Scientist: The target is the transcriptional regulator SarA/SarZ/Rot-like helix-turn-helix domain-containing protein from Mammaliicoccus sciuri.

Target sequence: MEVILTYESKRDIILQKIFESTNLKRTDIIILYLLKTNVDSKITLKKIREILFYIPPAEISMSLTKLHKKNYLAKTRASYDERTLIIDNIDFEKISYSIDICDDIIKSQLSIN

Starting nanobody, numbered sequentially along the chain: EVQLVESGGGLVQPGGSLRLSCTTSTSIFSKAYMGWYRQAPGKQRELVASILYDGTTVYADSMKGRFTISRDNARNTVFLEMNNLTTEDTAVYYCNAKGYSGRYDKYEYWGQGTQVTVSS

Modelled complex:
């Protein structure tokens, strides 16, 4: 079997197990990881879209709305420019909990300790 | 020293039920996410279930529907209700607490473990 086909099948299983455990999809997970590693407590939607240029903007927006409803973050307008959307009230502990679950699933599937 | 005090393990017949308890300090309980892991002889330690301070839970796929994690904030206690036990559930069950002190300072504490044996 081609190595690339084997790799791709494991990635799908990983994402399925994460979704079953957390109800988080791929874009949700990527955004949470970005928010955990960001040194500031705030980040603009523009910056998120710049970093995640390979993800359609509508998908980023839907994911942020889902994460807001699940109380991971809030969306507000910047005091200096109401056209600027800021992601704040970031619940670091809740994000870390979800990411740690994801990391454990990934390590288990890839046989990494 | 942080202590996680486990209880409720023991011997049970197949199809039986057990409830495990894990108690810790208020400072740990209010900030950490708590979990149950298990380790059977010759196997790696695996997640059974975990719970965040807001009641958000995660279960390993094989445990979903049979096991229930819950928390009692008044007693700083996390429970694991285990139903329809089989011999494959025989393991040492560990309570743990994980969290962060600041953005990058992860802490992780483990109980001493409680033996669960499912045998006819």

Colleague: Every structure and binding effect here is computed rather than measured.

Scientist: Round 1 makes two changes to the binder, I51F and Y104F. Ile51 in CDR2 has a backbone hydrogen bond to the target's Tyr97, and Tyr104 in CDR3 grazes the target's Thr37. What happens?

Colleague: The pair ranks lower than the starting design, which remains our reference, the best design so far. No reliable pose emerges. A bulkier residue at 51 might disturb CDR2, but this round cannot separate that from the loss of Tyr104's hydroxyl.

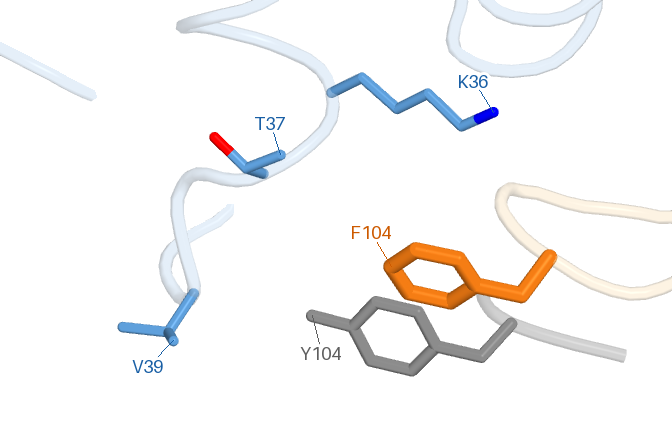
Y104F near the target's Lys36, Thr37 and Val39, with the old side chain in gray, the new one in orange and target residues in blue. Dashes in these pictures mark polar contacts in a single prediction; a bond that most other predictions lack is treated as absent in the text.

Scientist: Round 2 combines Y33E and V58M. In CDR1, Tyr33 rests against the target's Tyr97 and Asp100 and hydrogen-bonds to the latter. Val58 in CDR2 contacts the target's Ser21, Tyr97 and Ile101.

Colleague: Predicted affinity falls sharply, and the binder's placement becomes uncertain. Glutamate would put a negative charge beside the target's Asp100 while removing an aromatic ring. That is a plausible cause, though the longer methionine could also fit poorly.

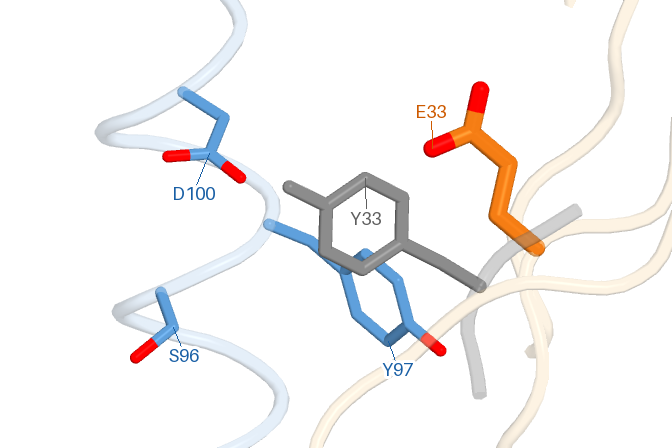
Y33E with the target's Ser96, Tyr97 and Asp100.

Scientist: What about Y100E in round 3? The binder's Tyr100, in CDR3, hydrogen-bonds to the target's Lys36 and Asp100 and lies against its Phe92 and Ser96.

Colleague: That change is computed to be unfavorable, with no dependable pose. Glutamate might seem a partner for Lys36, but it probably cannot replace the ring's packing, and it would repel the target's Asp100.

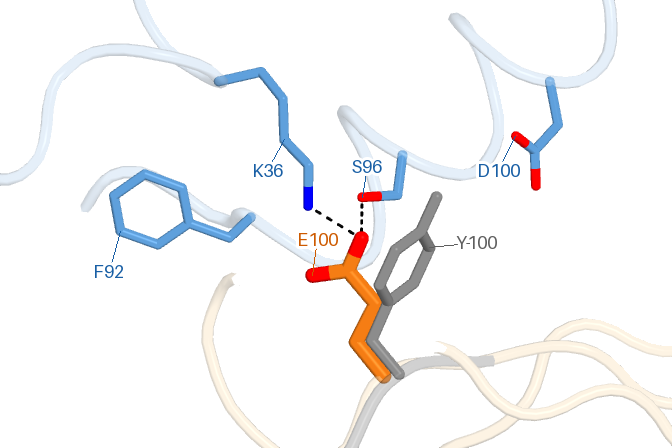
Y100E among the target's Lys36, Phe92, Ser96 and Asp100.

Scientist: Round 4 pairs T57M with K106N. Thr57 in CDR2 only brushes the target's Ser21 and Tyr97, while Lys106 in CDR3 forms a salt bridge with the target's Asp100.

Colleague: This variant underperforms badly in silico, and its docking is unresolved. Neutral asparagine cannot make a salt bridge, which may explain the drop, although Met57 could share the blame.

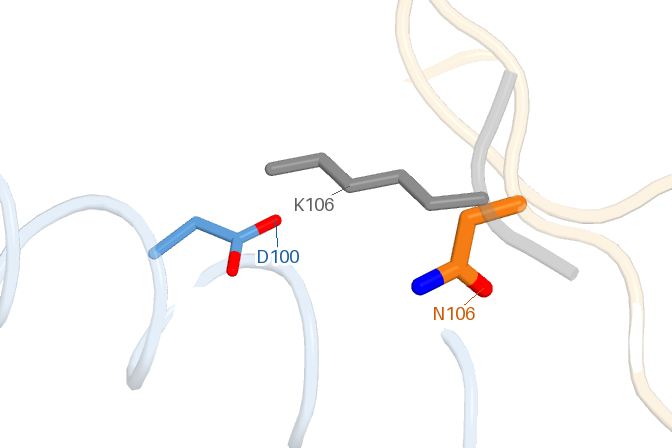
K106N and the target's Asp100, with the variant laid onto the earlier design's pose.

Scientist: In round 5, Y33M and Y100V replace both binder tyrosines that hydrogen-bond to the target's Asp100. How do nonpolar side chains fare there?

Colleague: Together they are predicted to be severely damaging. There is no trustworthy pose to inspect, but neither side chain offers a ring or a hydroxyl. Hydrophobicity alone seems insufficient for at least one of these sites.

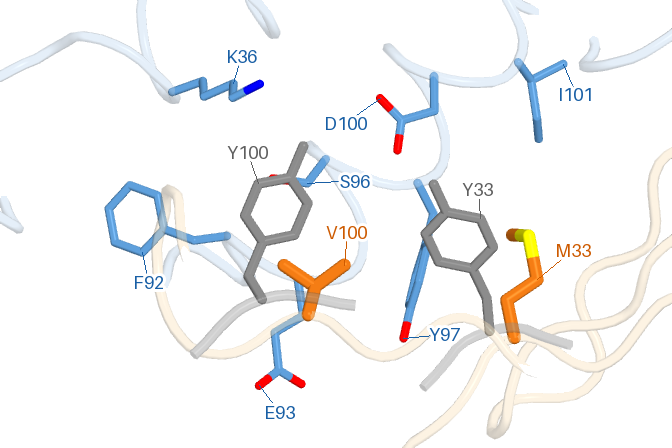
Y100V and Y33M with the target's Lys36, Phe92, Glu93, Ser96, Tyr97, Asp100 and Ile101.

Scientist: Round 6 is S101R, in CDR3. The binder's Ser101 has no lasting contact with the target.

Colleague: The change is predicted to be advantageous, so this design becomes the reference. Arg101 makes no lasting contact either, leaving the gain unexplained by contacts. Extra positive charge might suit the acidic residues on this face of the target, but that is conjecture.

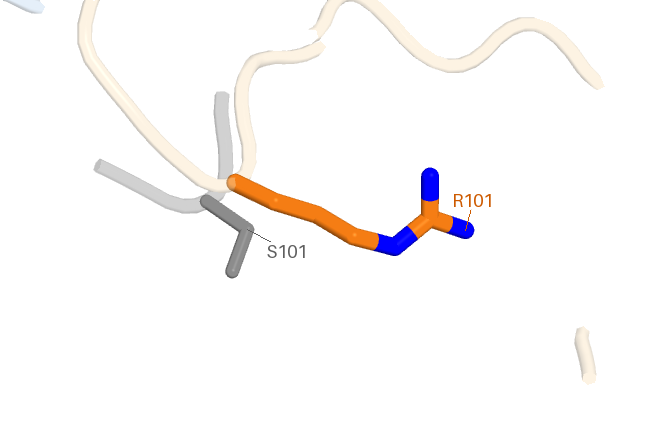
S101R, with no target residue close enough to be drawn.

Scientist: With Arg101 carried forward, round 7 adds I28D and Y104F. The binder's Ile28, in CDR1, makes no steady contact, and its Tyr104 still just reaches the target's Thr37.

Colleague: The combination ranks far lower and yields no convincing pose. Neither original residue does much at the interface, so the contacts do not account for a loss this large.

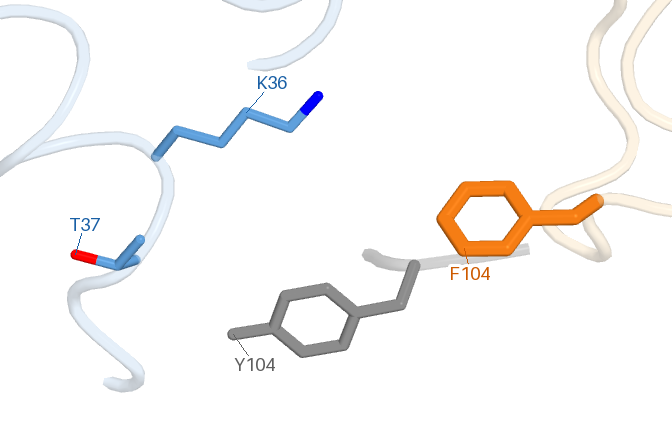
Y104F near the target's Lys36 and Thr37, with the variant laid onto the earlier design's pose.

Scientist: And I28D alone in round 8, replacing that same noncontacting isoleucine?

Colleague: Predicted affinity falls. Asp28 also stays clear of the target, yet the pose shifts. The binder's Lys98 now meets the target's Tyr97, and its Tyr100 and Gly102 engage the target's Glu93. Meanwhile Tyr33 loses its packing and hydrogen bond with the target's Asp100, and the binder's Ser50 loses a backbone hydrogen bond with Tyr97. The effect appears indirect, perhaps through the shape of CDR1.

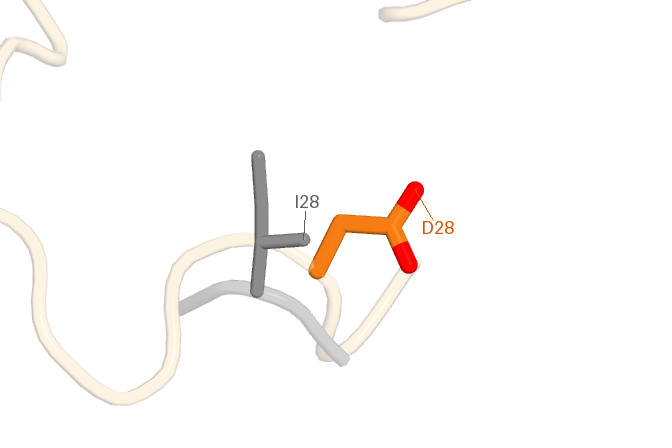
I28D, with the old binder laid onto the new pose and no target residue close enough to be drawn.

Scientist: Round 9 joins I28D to K106E, changing both that isoleucine and the lysine paired with the target's Asp100.

Colleague: This is computed to be strongly unfavorable, and the complex has no well-defined arrangement. The loss exceeds that of I28D alone, consistent with Glu106 turning an attraction into a repulsion.

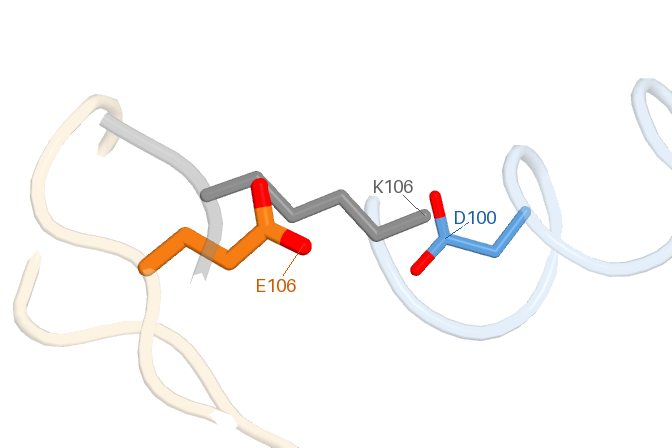
K106E beside the target's Asp100.

Scientist: Round 10 brings Y100H and R103H into CDR3. In the reference, the binder's Tyr100 contacts the target's Lys36, Phe92, Ser96 and Asp100, and Arg103 leans on Phe92.

Colleague: The double histidine underperforms in silico. His100 keeps the packing on Phe92 and Ser96 and the hydrogen bond to Asp100, but loses Lys36. His103 hydrogen-bonds to the backbone of Lys36 and touches the target's Val39 and Phe92. A smaller ring seems to do part of the tyrosine's job, but arginine's charge is largely gone too, so either change could be responsible.

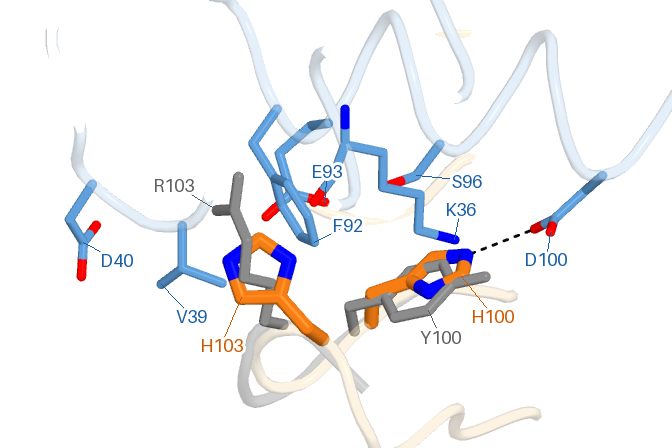
Y100H and R103H with the target's Lys36, Val39, Asp40, Phe92, Glu93, Ser96 and Asp100.

Scientist: For round 11, the changes are Y104F and K106E, at the binder's light contact with Thr37 and its salt bridge to Asp100.

Colleague: Predicted affinity falls steeply, with no credible pose. Charge reversal is again a suspect, though this pairing does not isolate it.

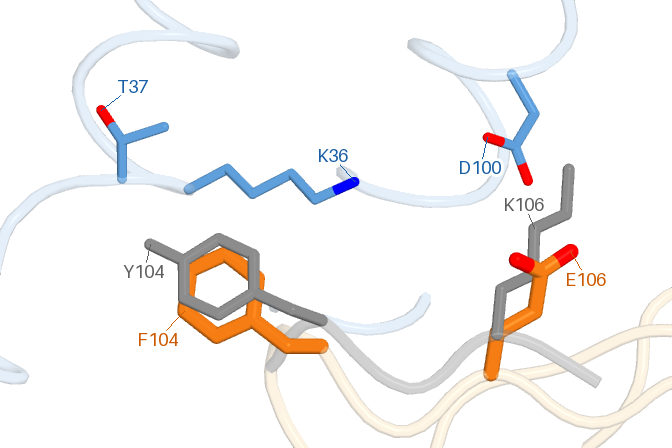
K106E and Y104F with the target's Lys36, Thr37 and Asp100.

Scientist: Round 12 takes Y104F by itself, removing only the hydroxyl from the residue that skims the target's Thr37.

Colleague: It ranks lower. Phe104 settles against the target's Lys36, and the binder's Arg103 gains a hydrogen bond to the backbone of the target's Asp40. However, the binder's Tyr33 stops packing on Asp100, and its Ser50 loses packing and a backbone hydrogen bond with Tyr97. I infer that a small gain at the edge comes at the expense of the center.

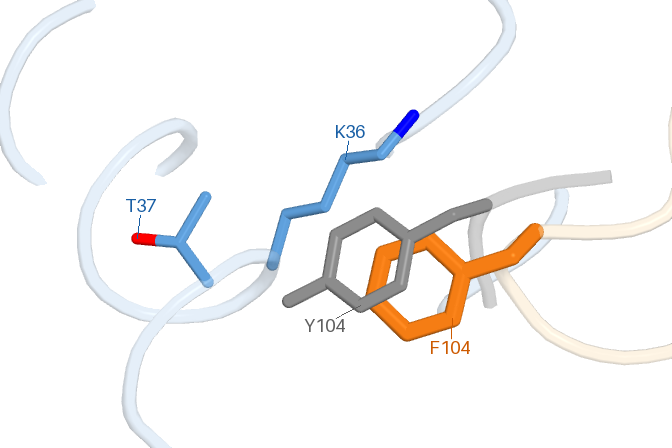
Y104F next to the target's Lys36 and Thr37.

Scientist: Round 13 is K106E alone, at the salt bridge with the target's Asp100.

Colleague: Even alone, it is predicted to be highly damaging, and no pose can be assigned with confidence. Every variant that replaces Lys106, with asparagine or glutamate, has dropped a long way. That suggests this binding arrangement depends on a positive charge facing Asp100.

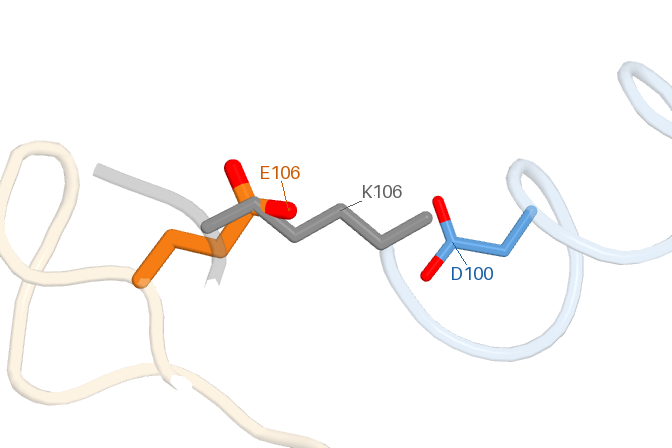
K106E and the target's Asp100.

Scientist: Round 14 alters CDR2 with Y53I and T56F. Tyr53 hydrogen-bonds to the target's Asp91, while Thr56 hydrogen-bonds to the target's Lys94 and sits against its Tyr97.

Colleague: The variant ranks much lower, and where it binds is unclear. Both changes remove a hydroxyl, and phenylalanine adds considerable bulk. Lost hydrogen bonds, crowding or the missing ring at 53 could each contribute.

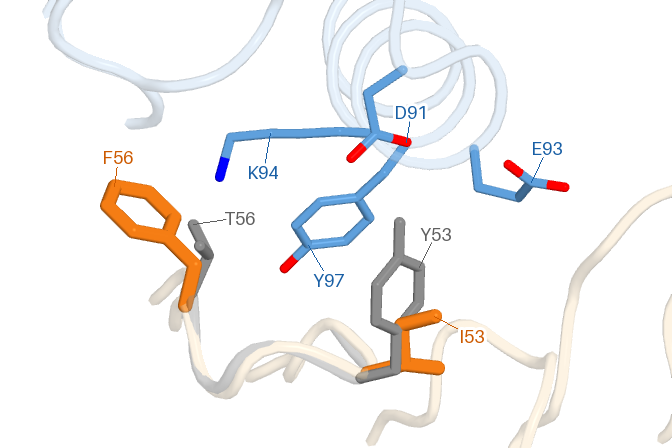
T56F and Y53I with the target's Asp91, Glu93, Lys94 and Tyr97, the variant laid onto the earlier design's pose.

Scientist: Round 15 combines I28D with G99F in CDR3. Neither the binder's Ile28 nor its Gly99 holds a steady contact with the target.

Colleague: This pair outperforms the reference by a wide margin in silico and replaces it. Asp28 remains out of contact and Phe99 only grazes the target's Tyr97, but the pose shifts. The binder's Lys31 gains a backbone hydrogen bond with Tyr97. Its Tyr33 now packs on the target's Ile101 and trades its hydrogen bond to Asp100 for one to the target's Asp104, while its Ser50 gives up hydrogen bonding to Tyr97.

Since I28D alone ranks lower on the same background, G99F appears to make the difference, though we cannot tell whether it needs Asp28. Replacing flexible glycine with a large ring may reshape CDR3 and reseat the binder along the helix.

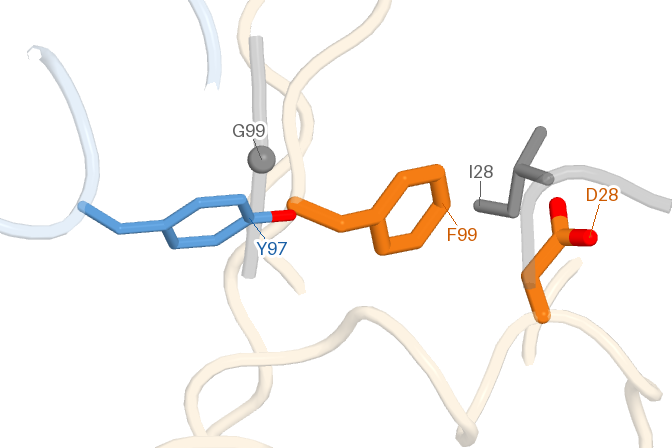
G99F and I28D, with the target's Tyr97.

Scientist: Keeping Asp28, Phe99 and Arg101, round 16 adds Y33S and Y53F. The binder's Tyr33 now spans the target's Tyr97, Asp100, Ile101 and Asp104, hydrogen-bonding to Asp104, and its Tyr53 rests on Tyr97.

Colleague: The result is computed to be very unfavorable. Ser33 reaches only Tyr97, whereas Phe53 preserves its packing there. The binder's Val58 and Arg103 pick up contacts with the target's Ile101 and Val39, respectively, but its Thr57 loses a backbone hydrogen bond with the target's Ser21. Shrinking residue 33 looks the likelier cause, though neither change is isolated.

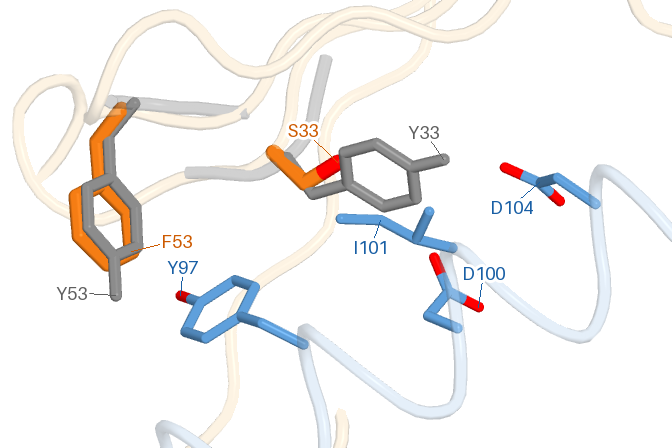
Y33S and Y53F with the target's Tyr97, Asp100, Ile101 and Asp104.

Scientist: Round 17 is Y53L, at the binder's ring that rests on the target's Tyr97.

Colleague: Predicted affinity falls a long way. Leu53 has no steady contact, and the binder moves. Some contacts of the starting design return: its Ser50, Asp54 and Val58 meet the target's Tyr97, Lys94 and Ser21, respectively. But Lys31 loses its backbone hydrogen bond with Tyr97, and Tyr33 no longer packs on Asp100 or Ile101. An aromatic ring at 53 probably helps hold the newer pose.

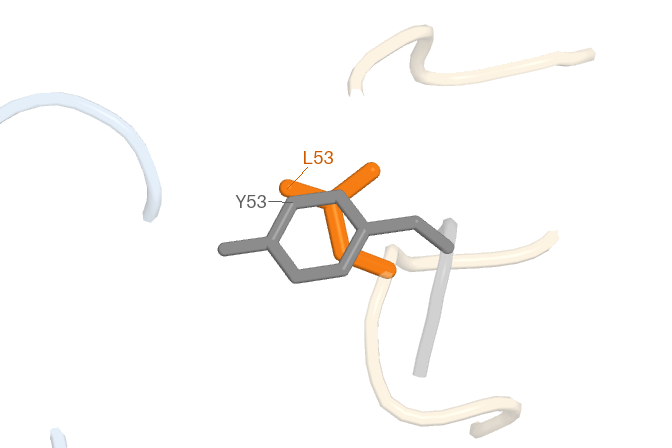
Y53L, with the old binder laid onto the new pose and no target residue close enough to be drawn.

Scientist: Which design is best overall?

Colleague: The one from round 15, carrying I28D, G99F and S101R. It ranks far higher than the start, although its predicted interface is only moderately confident.

Its sequence is: EVQLVESGGGLVQPGGSLRLSCTTSTSDFSKAYMGWYRQAPGKQRELVASILYDGTTVYADSMKGRFTISRDNARNTVFLEMNNLTTEDTAVYYCNAKFYRGRYDKYEYWGQGTQVTVSS

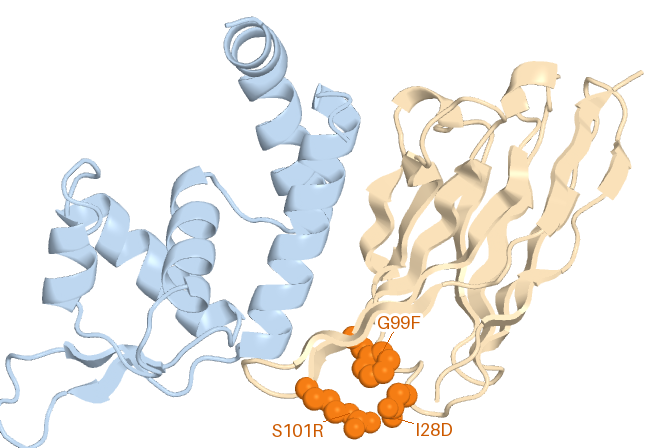
The whole final complex, with the target in pale blue, the binder in pale orange and the side chains that differ from the start as orange spheres.

Scientist: So what does this target want from a binder?

Colleague: The predictions favor aromatic coverage of the target's helical face from Phe92 to Ile105, centered on Tyr97, with hydrogen-bond donors for its aspartates. Tyrosine provides both at binder positions 33 and 100, bonding to the target's Asp104 and Asp100, respectively. The binder's Tyr53 adds a ring against Tyr97, while its Leu52 and Val58 supply nonpolar packing on Ile101 and Ile105. At the edges, the binder's Arg103 bonds to the backbone of the target's loop from Asn38 to Asp40, and its Asp61 pairs with the target's Lys17.

They also favor Phe99 and Arg101 in the binder, apparently for indirect reasons. Lys106 is worth retaining, although its salt bridge belongs to the earlier pose. The changes to avoid are acidic side chains facing the target's Asp100, small or aliphatic replacements for the interface tyrosines, and removal of the hydroxyl from the binder's Tyr104.